Heavy- and light-chain edits against a bacterial VOC family protein

One valine near the end of a helix gives this binding site its character: five heavy-chain side chains of the starting antibody converge on it. The target is a bacterial protein of the vicinal oxygen chelate (VOC) family, and the binder is an antibody Fv, a paired heavy-chain and light-chain variable domain. All structures and binding effects described here are computed, not measured, and would need experiments to confirm them.

Target sequence: MIHSSTLKPQAVKFVLMASDMDRAVAFYRDVLGFDESFTTPHWSELRFGDAVLGLHGGGDGSRAQTGLSIQYGDVAQAYAAALVAGATPIQVPEQREGEPIILATLADTEGNVIMFTQYVG

Starting antibody, the first baseline: VH: EVQLVESGGGLVKPGGSLRLSCAASGFTVSKYFMHWVRQAPGKGLEWVSSIYRYGGAIYYADSVKGRFTISRDNSGNSLFLQMNSLRVEDTAVYYCARGYYEIIGGKFSYWLDNWGQGTLVTVSS VL: QSVLTQTPSASGTPGQRVTISCSGSRSLINSNPVYWFQQFPGAAPQLLIYRNDKRPSGVPARFSGSKSDTSASLAISGLRSEDEAHYYCAALEVTKMQTVFGGGTKVTVL

Predicted starting complex, target first:
Amino acid sequence: MIHSSTLKPQAVKFVLMASDMDRAVAFYRDVLGFDESFTTPHWSELRFGDAVLGLHGGGDGSRAQTGLSIQYGDVAQAYAAALVAGATPIQVPEQREGEPIILATLADTEGNVIMFTQYVG
Amino acid sequence: EVQLVESGGGLVKPGGSLRLSCAASGFTVSKYFMHWVRQAPGKGLEWVSSIYRYGGAIYYADSVKGRFTISRDNSGNSLFLQMNSLRVEDTAVYYCARGYYEIIGGKFSYWLDNWGQGTLVTVSS
Amino acid sequence: QSVLTQTPSASGTPGQRVTISCSGSRSLINSNPVYWFQQFPGAAPQLLIYRNDKRPSGVPARFSGSKSDTSASLAISGLRSEDEAHYYCAALEVTKMQTVFGGGTKVTVL
């Protein structure tokens, strides 16, 4: 089946808010393991493979759902690292019933609600 | 030079309250995760409470939960432990300690790198 | 319940090698880096070993650490009278975000 659209995206970016840009960049780069592309006070980008994370300046620190999910080999370790670095726990790592996935939920240093997962099956 | 100085210890009767302070210098308390650790006379070290960076998560040992409150004051660069409903078994030297972590090659490592000299709390009838 | 178990005492003569063990569950010791404190009588603990086997600046090379799946060890080679102290192992139990200390080992220099 041929897709009827001729539109072709050049990139897809996941956008999060930052109230303290340097803190937000350091959190995703140094704690969560993304590679920094560039940083400005109003917009910064980090990467992991083809995934692009955009940090938008002007955040107010309020908690907001983002839909960002980051998979780690050891979610308990990743969750602990995030918490000691200043993230706020929402749901501790827990395996969902009937699924080969351990899932945790937290707010980052800027209030963005994100999810960590670990495949165990 | 990193320094931690505890104060506020003393003699108190069971059921009483004390507020411990830890004055920090050489670093910004809110940018680190901080701990209270106690040591009863002749005994080992016991973790009491932690407060993580940037107003992050707070944790308590089960033995003190509901009675003790950890907090910090950014303007005074200080850590506090409010101790209520004190019991004889809370008698100990109370230490303030700074946490440190590294992530190298995807491996998370954590330890306590600096300690104050402690303040003695005696709970006795 | 996360527990680190240390032998309560160890002794040696000057120049000897003394080894202190610290044991616990696989989920505590294998999964979390172990660190060690030295505590002299009447003094606060001081960091001696971190990340299982790393020495902070100023700690002599005669102190060394190692770890297996359920056990960590601190070794003191070339024992000196000033090494007489209590030694504690510790780890962060990440599922509860709680620091666990061993019961301590008193090292006596004969």

Residues are numbered sequentially along each chain. The valine is target Val84, and in the starting model it meets heavy-chain Phe33, Tyr52, Tyr101, Phe108 and Tyr110. Around it lies a mostly nonpolar surface that includes target Ala80, Ala81, Leu83, Ala85 and Pro89. Target Val31 meets heavy-chain Ile103, and target Arg23 lies against heavy-chain Tyr54. The light chain covers the neighboring helix, with Val94 and Met97 against nonpolar residues and the backbone of Ser31 hydrogen-bonded to target Gln77. Each mutant below is compared with the baseline, the best design so far.

1. The first mutant joins heavy-chain R53N, in CDR-H2, to light-chain S31N, in CDR-L1. The pair is predicted to be strongly damaging, so the baseline stays. Before the edits, Arg53 lies against target Ala85, and the Ser31 backbone bonds to target Gln77. Neither asparagine has a reliable modelled position. Losing arginine's length and charge may contribute, but the two edits cannot be separated.

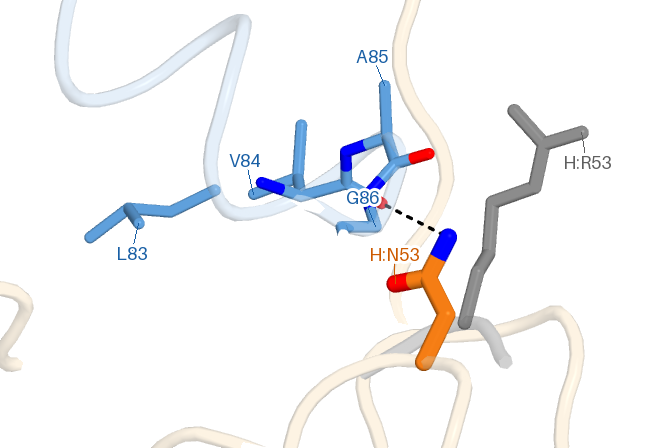
Heavy-chain R53N, with the old side chain gray, the new one orange and target residues Leu83, Val84, Ala85 and Gly86 blue. The close-ups each come from a single predicted structure, whose polar contacts are dashed; the description keeps to bonds found in a majority of the models.

2. Two aromatic residues change next: Y59W, just after the CDR-H2 contacts, and Y110F in CDR-H3, both heavy-chain. This mutant scores far below the baseline, which is kept. Tyr59 makes only slight contact with target Leu83 and Pro89, while Tyr110 rests against target Val84. The new side chains cannot be placed with confidence. Tryptophan adds bulk and phenylalanine drops a polar hydroxyl; either change could matter, and the result does not say which.

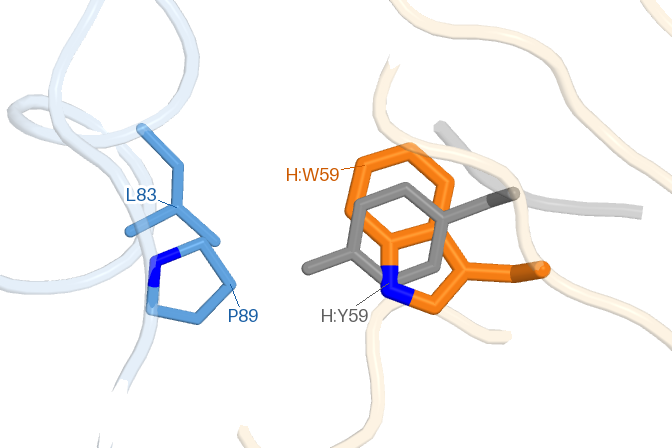
Heavy-chain Y59W beside target residues Leu83 and Pro89.

3. Glycine replaces a side chain in each chain here, through heavy-chain R53G and light-chain N30G. Predicted affinity decreases, and the baseline is unchanged. Arg53 covers target Ala85, whereas light-chain Asn30, in CDR-L1, has no lasting contact with the target. The model gives no dependable placement for either glycine. The loss of arginine's whole side chain is a plausible cause, though the paired edit leaves this unproven.

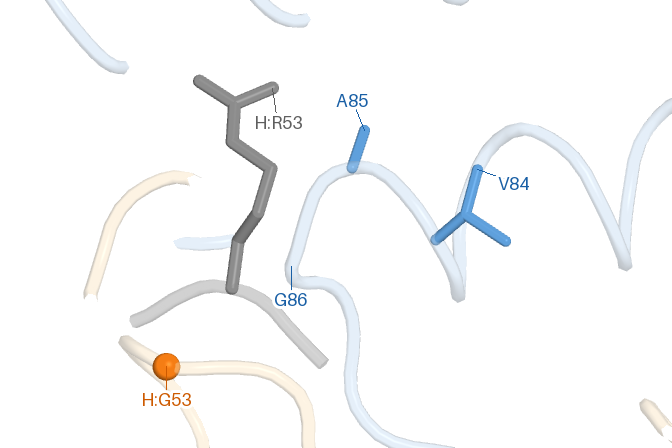
Heavy-chain R53G, laid onto the earlier design's pose, near target residues Val84, Ala85 and Gly86.

4. The heavy-chain edits Y32S, in CDR-H1, and D113L, late in CDR-H3, are made together. The mutant comes out far ahead in the prediction and becomes the new baseline. Neither position has a steady contact with the target before or after. The modelled changes lie elsewhere: the Arg53 backbone gains a hydrogen bond with the backbone of target Val84, Tyr54 reaches target Gly86, and Ala57 leaves target Pro89. The benefit may therefore be indirect, and it belongs to the pair, since neither edit is tested alone.

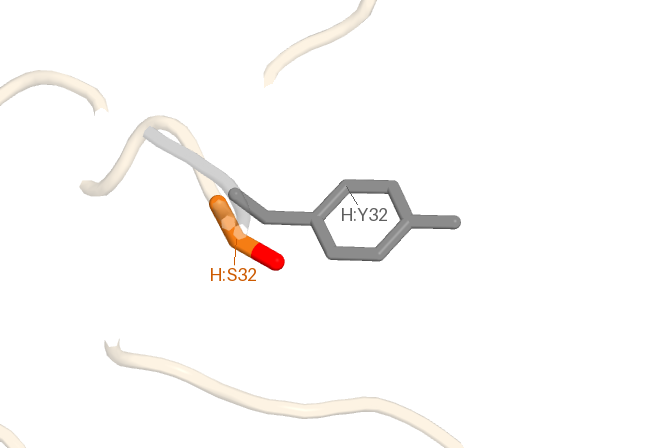
Heavy-chain Y32S, with no target residue close enough to be drawn.

5. A negative charge enters CDR-H1 with heavy-chain S30E, added to Y32S/D113L. Predicted binding is improved, and this mutant is the new baseline. Position 30 does not steadily touch the target as serine or as glutamate, and the only listed change is that Tyr54 no longer rests on target Gly86. The contacts do not explain the gain. The new charge might act at longer range, but that is only a possibility.

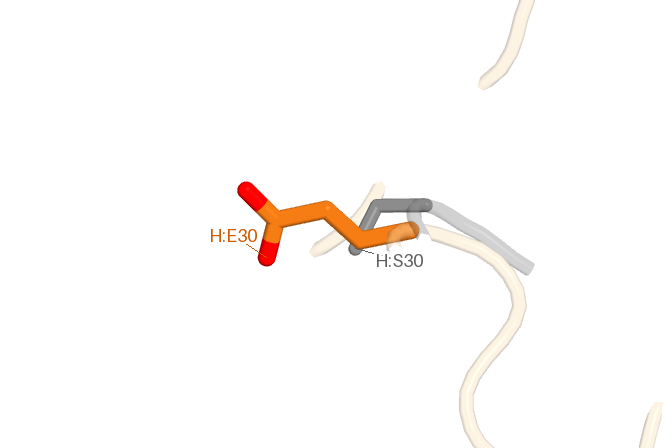
Heavy-chain S30E, with no target residue close enough to be drawn.

6. This mutant combines heavy-chain G56N, in CDR-H2, with heavy-chain I103F, in CDR-H3. The prediction places it far behind, and the baseline stands. Gly56 lightly brushes target Ala87, Thr88 and Pro89, and Ile103 fills space against target Val31. Both replacements are larger, and neither settles into a trustworthy modelled position. Extra size at one or both sites may be the difficulty, but the combination hides which edit does the harm.

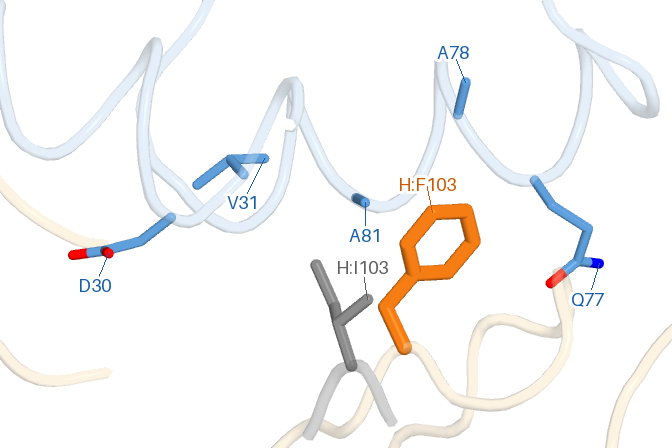
Heavy-chain I103F near target residues Asp30, Val31, Gln77, Ala78 and Ala81.

7. Heavy-chain F108K, in CDR-H3, is a single edit that trades an aromatic ring for a positive charge. It is predicted to be severely damaging and is not carried forward. Phe108 spans target Ala80, Ala81 and Val84, three small nonpolar residues. The lysine has no reliable modelled position. A likely reason is that a charged chain cannot replace the ring's nonpolar contact here.

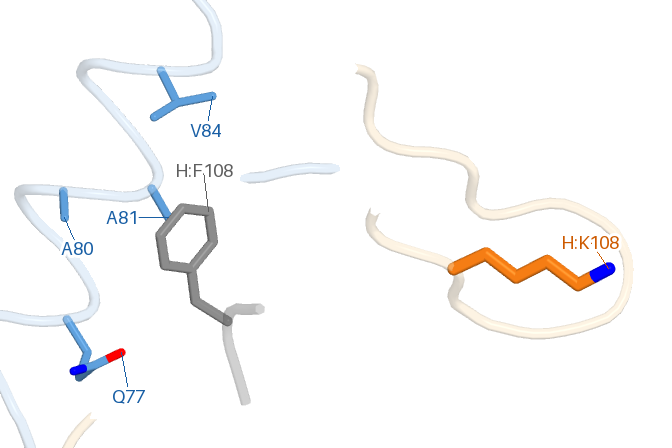
Heavy-chain F108K, laid onto the earlier design's pose, near target residues Gln77, Ala80, Ala81 and Val84.

8. On the light chain, S31Y puts a large aromatic residue into CDR-L1. Predicted binding is essentially unchanged, so the baseline is retained. The backbone hydrogen bond to target Gln77 survives, and the tyrosine adds contact with target Asp74 and Gln77 as well as a hydrogen bond to Asp74. More contacts, then, do not bring a better prediction. The shared backbone bond may explain why the two residues are interchangeable here.

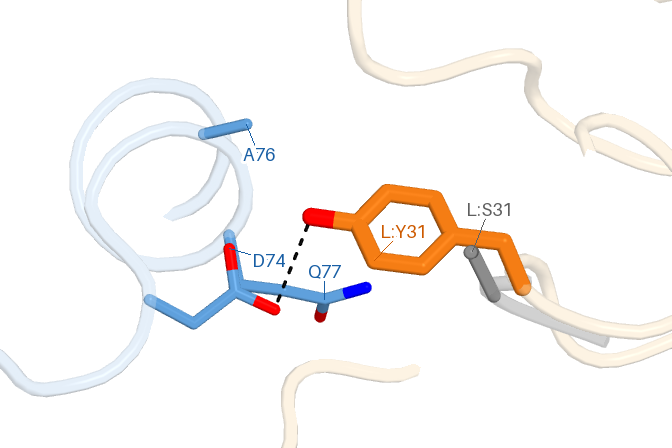
Light-chain S31Y near target residues Asp74, Ala76 and Gln77.

9. Light-chain M97D, in CDR-L3, replaces a long nonpolar side chain with a short, negatively charged one. The mutant scores far below the baseline, which does not change. Met97 lies against target Ala80 and Leu83, both nonpolar, while the aspartate cannot be positioned with confidence. The probable cause is a charge placed where the target offers a greasy surface.

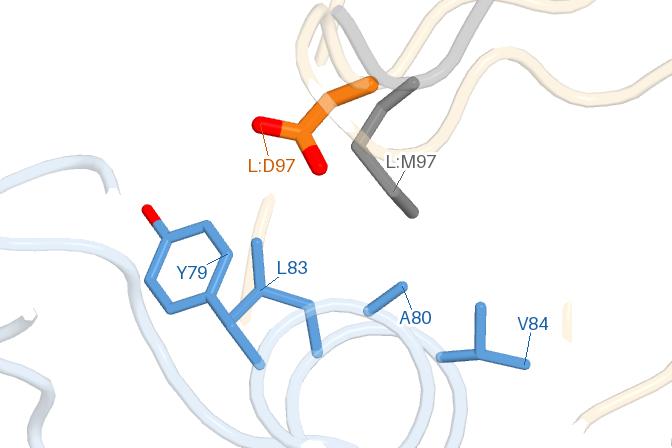
Light-chain M97D near target residues Tyr79, Ala80, Leu83 and Val84.

10. Heavy-chain R53K is paired with heavy-chain Y101I, in CDR-H3. Predicted affinity decreases sharply, and the baseline remains in place. Arg53 rests on target Ala85 and shares a backbone hydrogen bond with target Val84; Tyr101 covers both of those target residues. Neither new side chain has a dependable placement. Lysine keeps the positive charge, whereas isoleucine gives up an aromatic ring, so the ring's loss is a reasonable suspect, though not an isolated one.

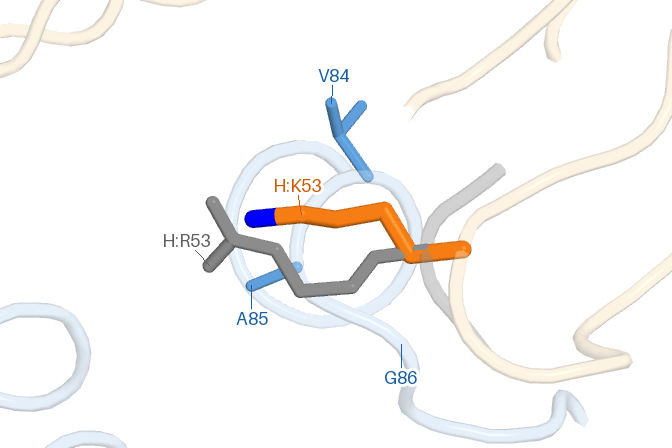
Heavy-chain R53K near target residues Val84, Ala85 and Gly86.

11. Heavy-chain G56S adds just a small polar side chain to CDR-H2. Even so, it is predicted to be highly damaging, and the baseline is kept. Gly56 only skims target Ala87, Thr88 and Pro89. Ser56 sits against target Gly86, and its side chain hydrogen-bonds to the backbone of Gly86 and Ala87. These added contacts do not explain the drop; one possibility is that the site has little room for any side chain.

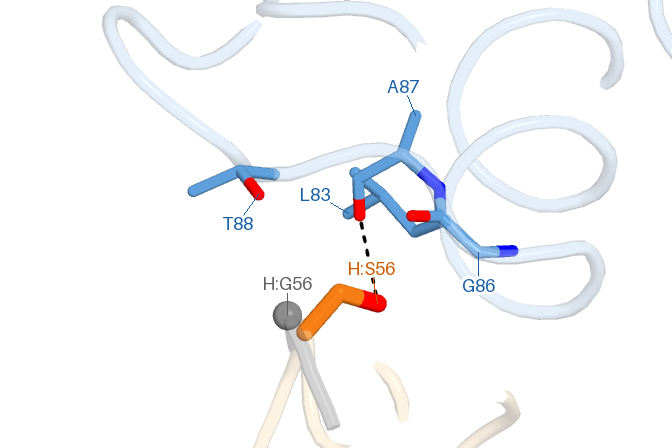
Heavy-chain G56S near target residues Leu83, Gly86, Ala87 and Thr88.

12. Heavy-chain R53P tests position 53 by itself. The mutant falls far behind in the prediction, leaving the baseline as it was. Pro53 touches target Val84, Ala85 and Gly86, but the backbone hydrogen bond with Val84 is gone. Nearby, Tyr52 gains contact with target Leu83, while Ala57 shifts from Leu83 to Pro89. Proline is compact and uncharged, so the loss of arginine's long, charged side chain may outweigh the new contacts.

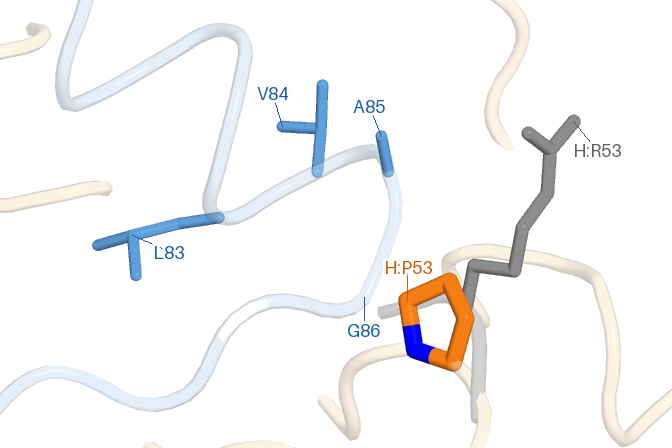
Heavy-chain R53P near target residues Leu83, Val84, Ala85 and Gly86.

13. Heavy-chain Y110L keeps a nonpolar side chain in CDR-H3 but removes the aromatic ring and its hydroxyl. Predicted binding is reduced, and the edit is not adopted. Both tyrosine and leucine rest against target Val84, so that contact alone cannot account for the result. Ala57 also loses its contact with target Leu83. The missing hydroxyl, the missing ring or both may be involved.

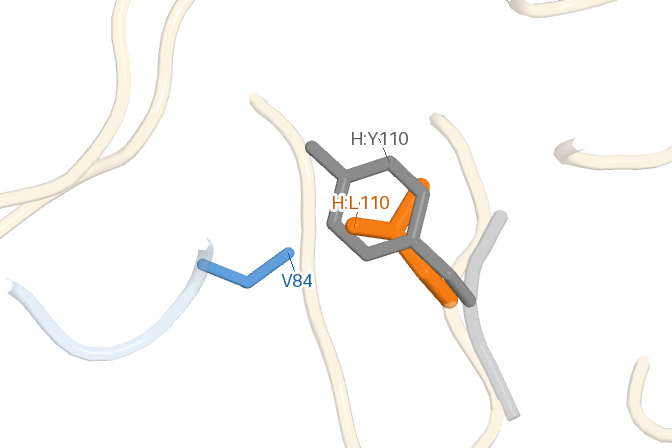
Heavy-chain Y110L near target residue Val84.

14. Heavy-chain A57T enlarges a small CDR-H2 residue and adds a hydroxyl. It scores far below the baseline, which holds. Ala57 touches target Leu83; Thr57 keeps that contact and adds one with target Pro89. The contact list therefore gives no reason for the loss, although the extra bulk or polarity may be poorly accommodated.

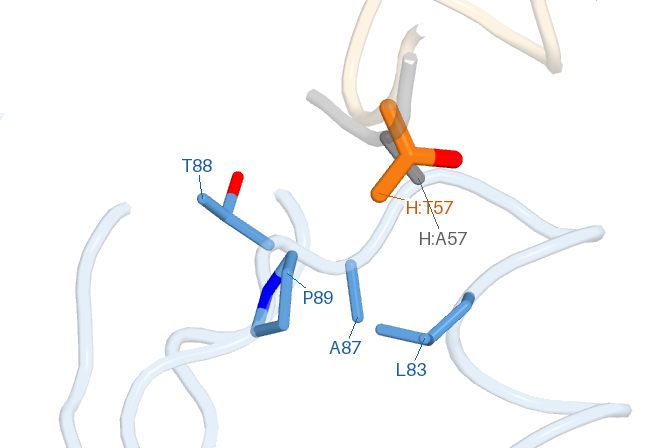
Heavy-chain A57T near target residues Leu83, Ala87, Thr88 and Pro89.

15. Heavy-chain F33S, in CDR-H1, is combined with light-chain N32A, in CDR-L1. The pair is predicted to be tolerated, with no clear change, so the baseline is not replaced. Phe33 rests on target Val84, while Ser33 just reaches it; light-chain Asn32 has a faint contact with target Gln77 that alanine lacks. The Arg53 backbone bond to Val84 and the Ala57 contact with Leu83 also disappear. Why these losses cost nothing is not clear from the contacts.

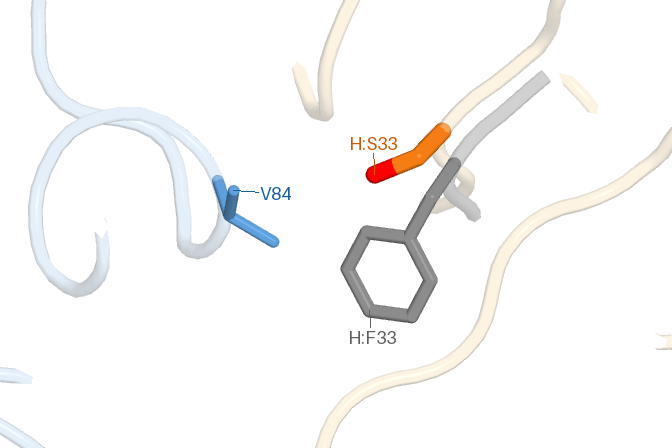
Heavy-chain F33S near target residue Val84.

The overall best design is the mutant from paragraph 5, carrying heavy-chain S30E/Y32S/D113L and an unchanged light chain. It is predicted to bind far better than the starting antibody.

Final antibody: VH: EVQLVESGGGLVKPGGSLRLSCAASGFTVEKSFMHWVRQAPGKGLEWVSSIYRYGGAIYYADSVKGRFTISRDNSGNSLFLQMNSLRVEDTAVYYCARGYYEIIGGKFSYWLLNWGQGTLVTVSS VL: QSVLTQTPSASGTPGQRVTISCSGSRSLINSNPVYWFQQFPGAAPQLLIYRNDKRPSGVPARFSGSKSDTSASLAISGLRSEDEAHYYCAALEVTKMQTVFGGGTKVTVL

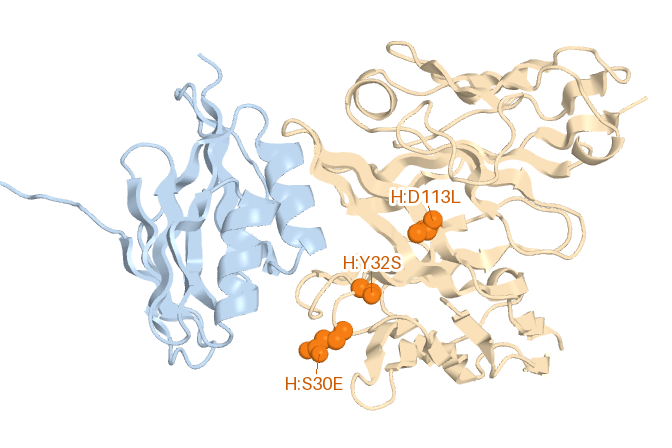
The whole final complex, with the target pale blue, the binder pale orange and the side chains that differ from the start shown as orange spheres.

What this target wants from a binder, according to the predictions, is a nonpolar, largely aromatic surface around target Val84. Heavy-chain Phe108 is best kept as a ring over Ala80, Ala81 and Val84, and light-chain Met97 as a nonpolar chain over Ala80 and Leu83; a charge at either position is strongly disfavored. Tyrosine is favored at heavy-chain 110, where leucine is worse alone and phenylalanine fails in a pair. Tyr101 and Ile103 also appear worth keeping, but each is tested only alongside another edit.

Heavy-chain CDR-H2 calls for restraint. The predictions favor arginine at position 53: proline is far worse alone, and asparagine, glycine and lysine all appear in losing pairs. They also favor glycine at 56 and alanine at 57, where even serine and threonine, respectively, are strongly disfavored despite extra contacts.

Other positions are more forgiving. Light-chain position 31 accepts serine or tyrosine in the prediction, and heavy-chain Phe33 can become serine when light-chain Asn32 becomes alanine. The predicted gains come from heavy-chain positions without steady target contact: glutamate at 30, and serine at 32 together with leucine at 113. The predictions thus favor preserving the central contacts and exploring the residues around them, without treating a longer contact list as proof of a better binder.